Engineer: What surface does the binder cover on this bacterial methylated-DNA--protein-cysteine methyltransferase? Here are the sequences.

Target: MSSKQPLRHIVVDTMVGPLTIGGDERHIRTVRFGGKGDGDRTRRPDISSLLLDEARSQLDQYFKGSRTRFDLPLLPAGTDFQKRVWRALSEIGYGQVLSYGELAVRLGNVHLARAVGQAANRNPLPIFIPCHRLVGTGGWIGGFAPGEELKRVLLAHEGARGAKSP

Starting binder: EDEEESYTGGTSREVFGRVIRRRIRRAKAAGDRRRLRELRAIANAALARRRISRRTFRRLMRLLNQ

Predicted complex (target, then binder):
């Protein structure tokens, strides 16, 4: 018999389509692009529904342009290296970008750029951990697991400028 | 095990306390008495589960009782 508690989920309609947000009693754990149904709107209020309602509110504010920074208890699962990358991503400000190589230098070695990209692609909390702010050099937008169009929309939403240098 | 490192500043416990406080302030501004009852229950459960400190709990109760 498994002792694992299932995550609770909500679906939030946004300008980038529906987002499915997953959380438990302690943390917001996942964001996926897509989803259908009502999520858990019929559930009784408790600690996990509180966190999911707050995540919805902050996403609404973000897409309306009134929030540039999230304040949620996030806990992405991953390796130590992945967590280092995701923490560094979280330091890239709203409307700003870094290249893969620039982030790799911040992590101690420009030769980590490919590994940085792979870790960013595995980010379980896109938008909340802003992997969309990591871009390629020379005008390349770079990859984005949900699709490059969604990355372009998020960057345009933020008014992002200027990290087209190596 | 629960890592207390936060991607948003402070420990996860501190962030969780701020979430509850924010929701209380919104419910008060809206005059939403049902939501305030729910948030009081959530604060009690959070204290019992050690998700917030006693100091944080006292601050939340003062806010709820205003």

Analyst: It covers a target helix bearing Leu50, Leu51 and Glu54, the loop from Phe70 to Pro76, and a neighboring patch around Trp86 and Arg87. The target's Glu25, Arg26 and His27 form a polar edge. All structures and binding outcomes here are computed, not measured.

Engineer: The first candidate is Y7D. The binder's Tyr7, in a loop, rests against the target's Leu74, Pro76, Trp86, Arg87 and Ile129. What happens?

Analyst: Predicted affinity is lower, so the starting binder remains the working design. Asp7 finds no stable partner, and the binder's Thr8 loses contacts with the target's Phe70, Asp71 and Leu72. A short, charged side chain probably cannot cover this largely hydrophobic patch.

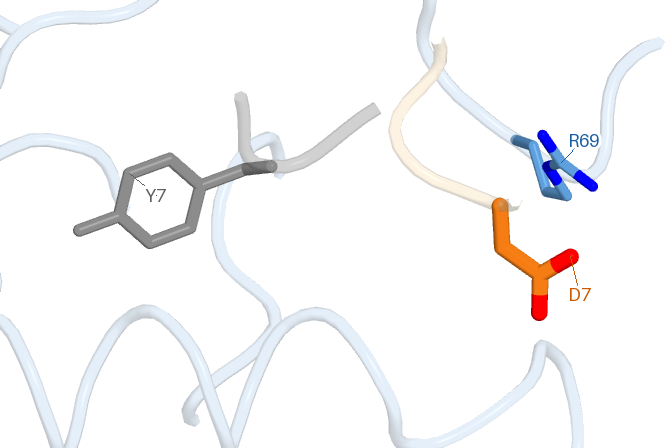
Y7D near the target's Arg69, with the old binder laid onto the new pose, the old side chain gray, the new one orange and target residues blue. These views use one predicted model apiece and draw its polar contacts as dashes; the text goes by what most predictions agree on, which may be fewer bonds.

Engineer: What about A46I? Ala46, in the binder's second helix, only grazes the target's Ile47.

Analyst: It is strongly disfavored by the calculation. No reliable binding arrangement emerges, so there are no new contacts to interpret. A branched side chain may not fit here, but that is a guess.

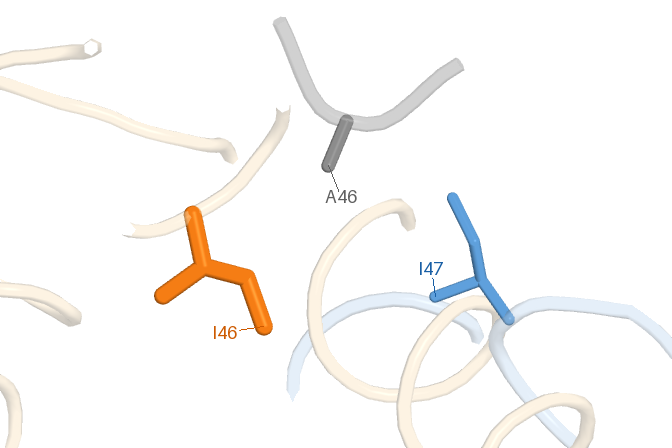
A46I beside the target's Ile47, with the variant laid onto the earlier design's pose.

Engineer: In the same helix, Arg35 lightly brushes the target's Pro45, Leu50 and Asp53. How does R35Y fare?

Analyst: Predicted affinity is essentially unchanged, and Arg35 stays. The tyrosine only skims the target's Leu50, so this position seems too peripheral for either charge or ring to matter.

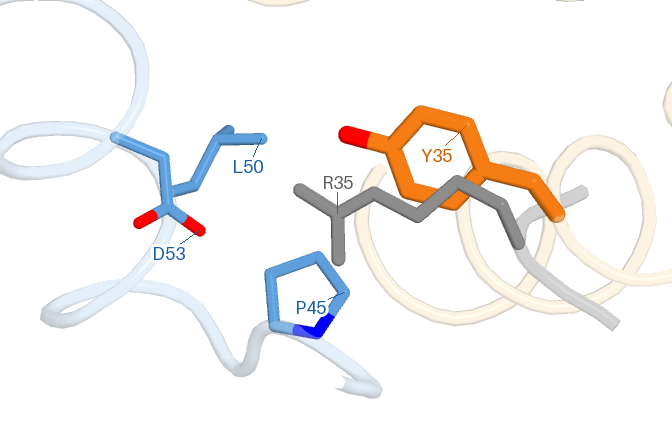
R35Y with the target's Pro45, Leu50 and Asp53.

Engineer: And L39A, where the binder's leucine makes faint contact with the target's Leu50?

Analyst: It performs about equally in silico and is not adopted. Ala39 has no lasting contact. Elsewhere, the binder's Arg23 loses its salt bridge to the target's Glu54, while its Arg22 gains a hydrogen bond to the target's Asp71 backbone. Leu39 apparently contributes little directly.

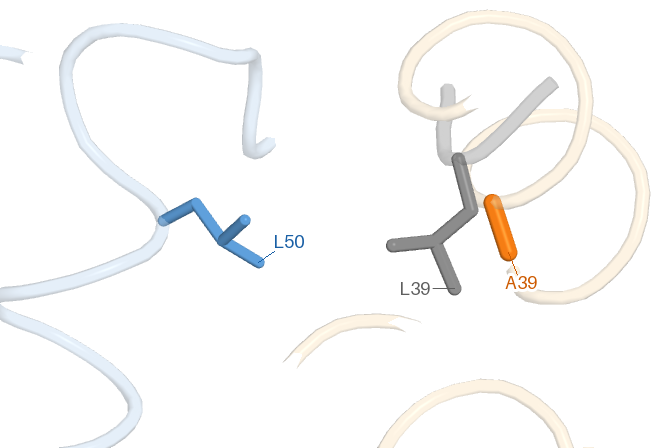
L39A with the target's Leu50.

Engineer: Phe16, in the binder's first helix, lies against the target's Ile47 and Leu51. What does F16L do?

Analyst: It is favored by the calculation and joins the working design. Leu16 touches the same residues, so the contacts do not explain the gain. Perhaps a smaller hydrophobic side chain settles more easily between the helices.

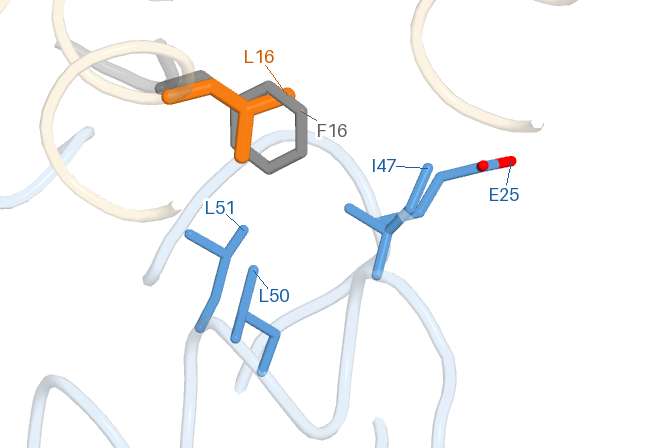
F16L with the target's Glu25, Ile47, Leu50 and Leu51.

Engineer: Near the binder's N-terminus, Glu4 just reaches the target's Leu75. How does E4D compare?

Analyst: The calculation has no real preference, so Glu4 remains. The shorter acid brushes the target's Arg87 instead, probably too lightly to count.

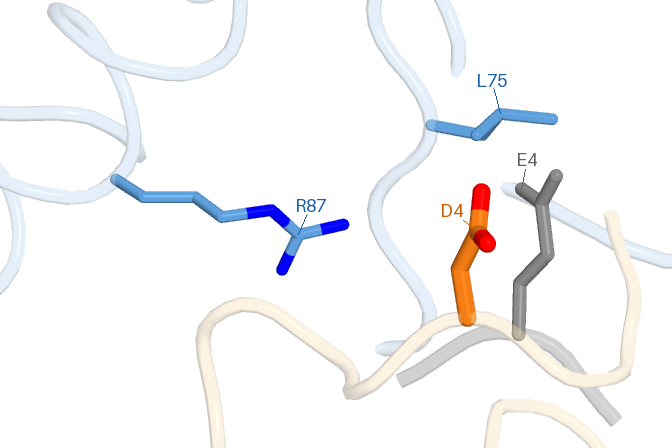
E4D with the target's Leu75 and Arg87.

Engineer: E1D shortens the binder's terminal residue, which has marginal contact with the target's His27. Any effect?

Analyst: It is computed to be roughly neutral and is left out. Asp1 does gain a hydrogen bond to the target's Ser2 and a salt bridge to its Arg26. Such pairs at an exposed chain end may be worth little, since water competes for them.

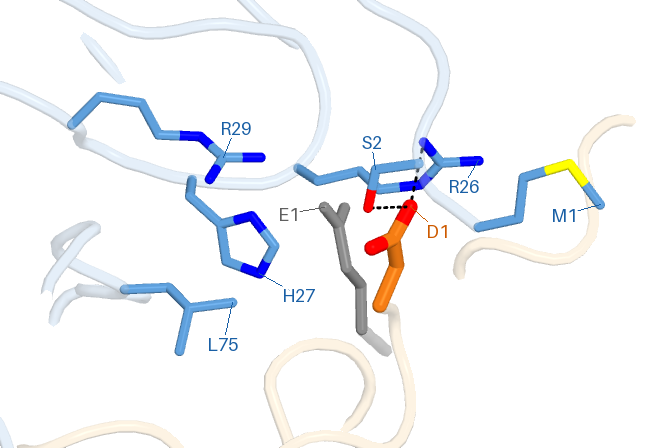
E1D with the target's Met1, Ser2, Arg26, His27, Arg29 and Leu75.

Engineer: The binder's Arg22 forms salt bridges with the target's Glu54 and Asp71, and sits near its Arg67. What about R22L?

Analyst: Predicted affinity holds about level, and the working design keeps arginine. Leu22 only grazes the target's Glu54, and the binder's Arg23 loses a hydrogen bond to the target's Ser57. Relief from the nearby positive charge may offset the lost bridges.

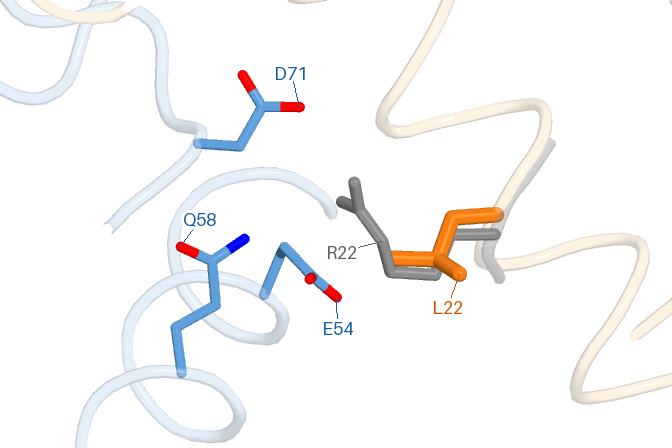
R22L with the target's Glu54, Gln58 and Asp71.

Engineer: Y7F removes the hydroxyl from the binder ring that lies on the target's Leu74, Pro76, Trp86, Arg87 and Ile129. What is the result?

Analyst: The two are about even in silico, so tyrosine stays. Phe7 keeps those partners, reaches the target's Lys83 and makes a backbone hydrogen bond with its Leu74, although the binder's Glu5 and Val15 lose contacts. Taken with Y7D, this suggests the ring matters more than the hydroxyl.

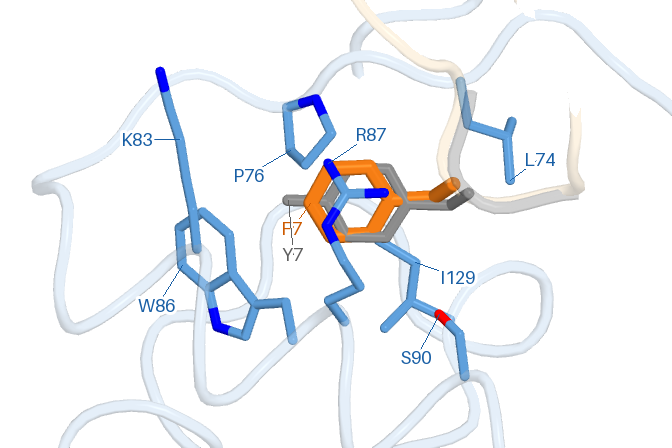
Y7F with the target's Leu74, Pro76, Lys83, Trp86, Arg87, Ser90 and Ile129.

Engineer: Val19, in the binder's first helix, nestles against the target's Leu50, Leu51 and Glu54. How does V19I do?

Analyst: It outperforms the working design in silico and is carried forward alongside F16L. Ile19 touches the target's Leu50 and Glu54, but no longer Leu51. Nearby arginines rearrange: the binder's Arg22 leaves the target's Arg67, its Arg23 trades the target's Ser57 for the Asp53 backbone, and its Arg26 loses a salt bridge. The extra carbon may improve the fit, though these mixed changes do not establish that.

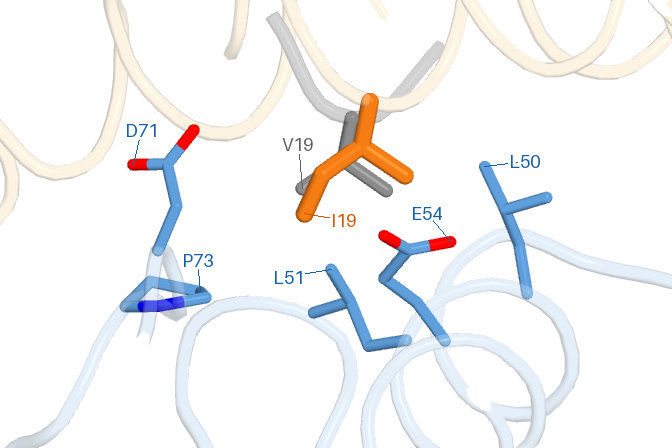
V19I with the target's Leu50, Leu51, Glu54, Asp71 and Pro73.

Engineer: With Ile19 in place, the binder's Tyr7 still covers the patch around the target's Trp86. What does Y7F do now?

Analyst: Again, predicted affinity hardly moves, and Tyr7 is retained. Phenylalanine keeps the packing and adds the same contacts with the target's Lys83 and Leu74 backbone. The hydroxyl looks dispensable in both settings.

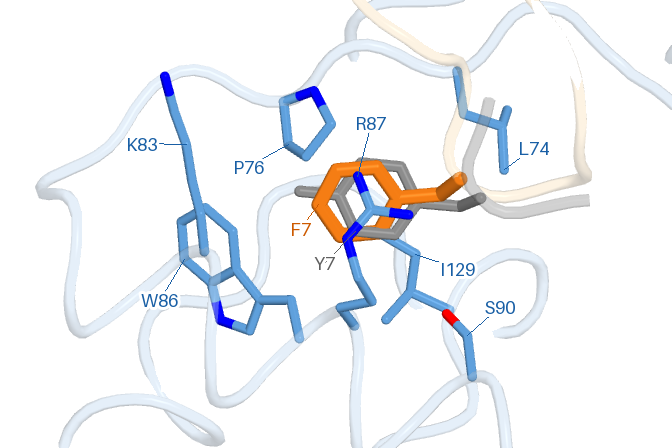
Y7F in the Ile19 design, with the target's Leu74, Pro76, Lys83, Trp86, Arg87, Ser90 and Ile129.

Engineer: The binder's Ser12 makes a hydrogen bond to the target's His27. What happens with S12I?

Analyst: Predicted affinity is higher, and Ile12 enters the working design. It lies against the target's His27 and Pro73. The binder's Tyr7 gains a backbone hydrogen bond with the target's Leu74 and contact with Leu75, and the binder's Arg26 regains its bridge to the target's Glu54. The binder's Thr8, Val15 and Leu16 each give up some packing. Covering the two rings probably offers more than the serine's hydrogen bond.

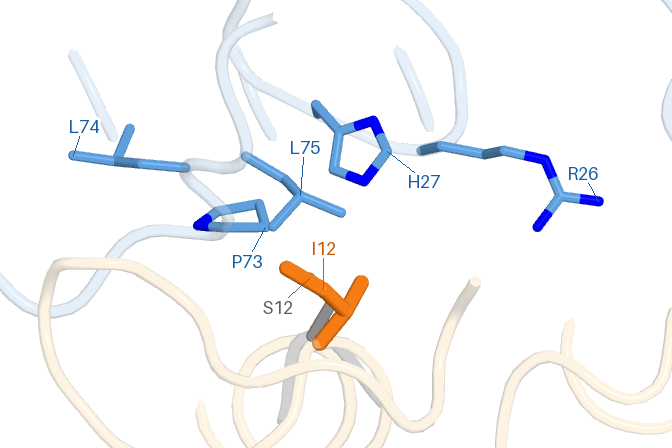
S12I with the target's Arg26, His27, Pro73, Leu74 and Leu75.

Engineer: In a binder loop, Arg51 hydrogen-bonds to the target's Glu25 backbone and lies against the target's Arg26, despite their like charges. How about R51F?

Analyst: It is computed to be highly unfavorable, so Arg51 stays. Phe51 touches the target's Arg26 and Ile47, but its ring cannot supply the hydrogen bond. The binder's Glu5 and Tyr7 also lose backbone hydrogen bonds to the target. The arginine may help position the whole binder, which would outweigh any repulsion.

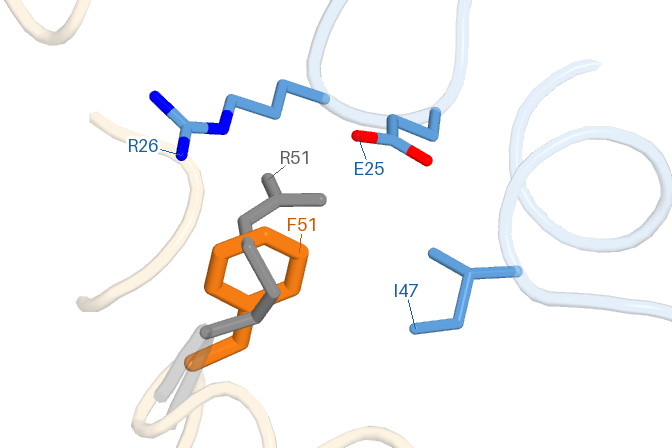
R51F with the target's Glu25, Arg26 and Ile47.

Engineer: Glu38, in the binder's second helix, rests on the target's Pro45. Does E38D change anything?

Analyst: It is neither favored nor disfavored by the calculation, and is not kept. Asp38 meets the same proline, so either length seems adequate.

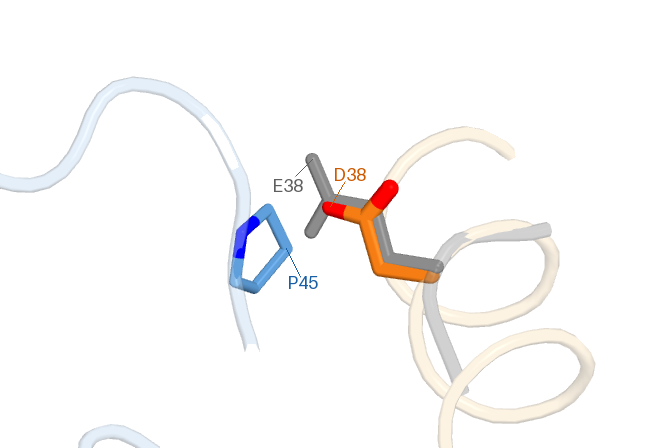
E38D with the target's Pro45.

Engineer: The binder's Val15 sits against the target's Leu72 and Pro73. What does V15W give?

Analyst: It underperforms by a wide margin in silico and is dropped. Trp15 adds contacts with the target's Leu51, Glu54 and Asp71, including a hydrogen bond to the Asp71 backbone. However, the binder's Ser6 loses hydrogen bonds to the target's Leu72 and Leu74 backbone, and its Glu5 loses one to the target's Arg87. The bulky ring probably displaces the binder's N-terminal loop.

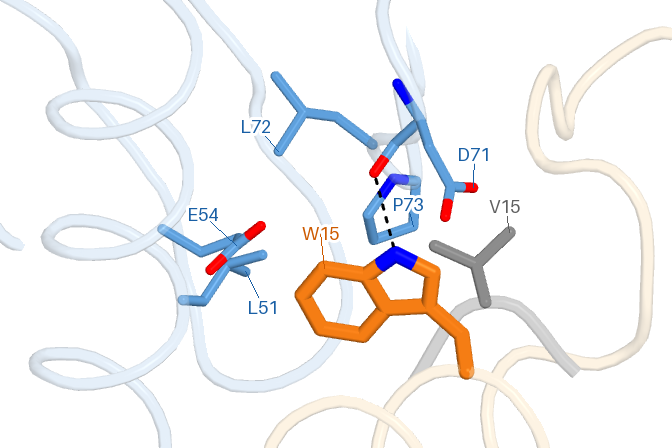
V15W with the target's Leu51, Glu54, Asp71, Leu72 and Pro73.

Engineer: And V15I, at that same contact with the target's Leu72 and Pro73?

Analyst: Predicted affinity is lower, so Val15 remains. Ile15 keeps both partners and adds the target's Asp71, so lost contacts do not account for the drop. Since both larger residues fare worse, space here is probably tight.

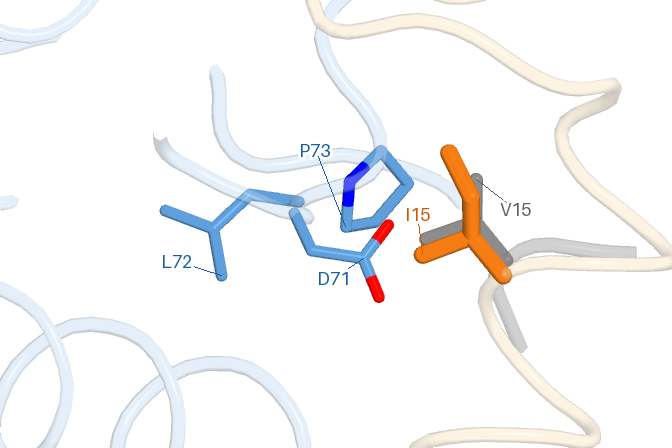
V15I with the target's Asp71, Leu72 and Pro73.

Engineer: Which design comes out best overall?

Analyst: The one carrying F16L+V19I+S12I. Its predicted affinity is much higher than the starting binder's, and its interface is modelled with confidence.

Final binder: EDEEESYTGGTIREVLGRIIRRRIRRAKAAGDRRRLRELRAIANAALARRRISRRTFRRLMRLLNQ

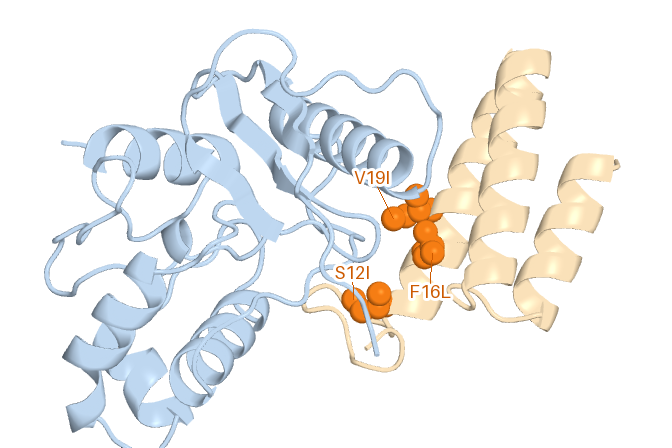
The whole final complex, with the target pale blue, the binder pale orange and side chains that differ from the start as orange spheres.

Engineer: So what does this target want from a binder?

Analyst: The predictions favor an aromatic ring at binder position 7, tyrosine or phenylalanine, over the target's Leu74, Pro76 and Trp86. Beside it, the binder's Ser6 and Thr8 hydrogen-bond to the target's loop backbone, though neither is varied here.

Along the binder's first helix, they favor moderately sized hydrophobic residues: Ile12 against the target's His27 and Pro73, Val15 against its Leu72 and Pro73, and Ile19 against its Leu50. Leucine is preferred to phenylalanine at binder position 16, although it has no steady target contact in the final model.

At the edge, they favor the binder's Arg51, which bonds to the target's Glu25 backbone. Other binder arginines pair with the target's Glu54 and Asp71, but Arg22 is replaceable, and the replacements at binder positions 1, 4, 35, 38 and 39 make little difference.

The calculations argue against aspartate at binder position 7, enlarging Val15, isoleucine at 46 and phenylalanine at 51. Extra contacts are no advantage in themselves, particularly when they come at the cost of hydrogen bonds to the target's backbone.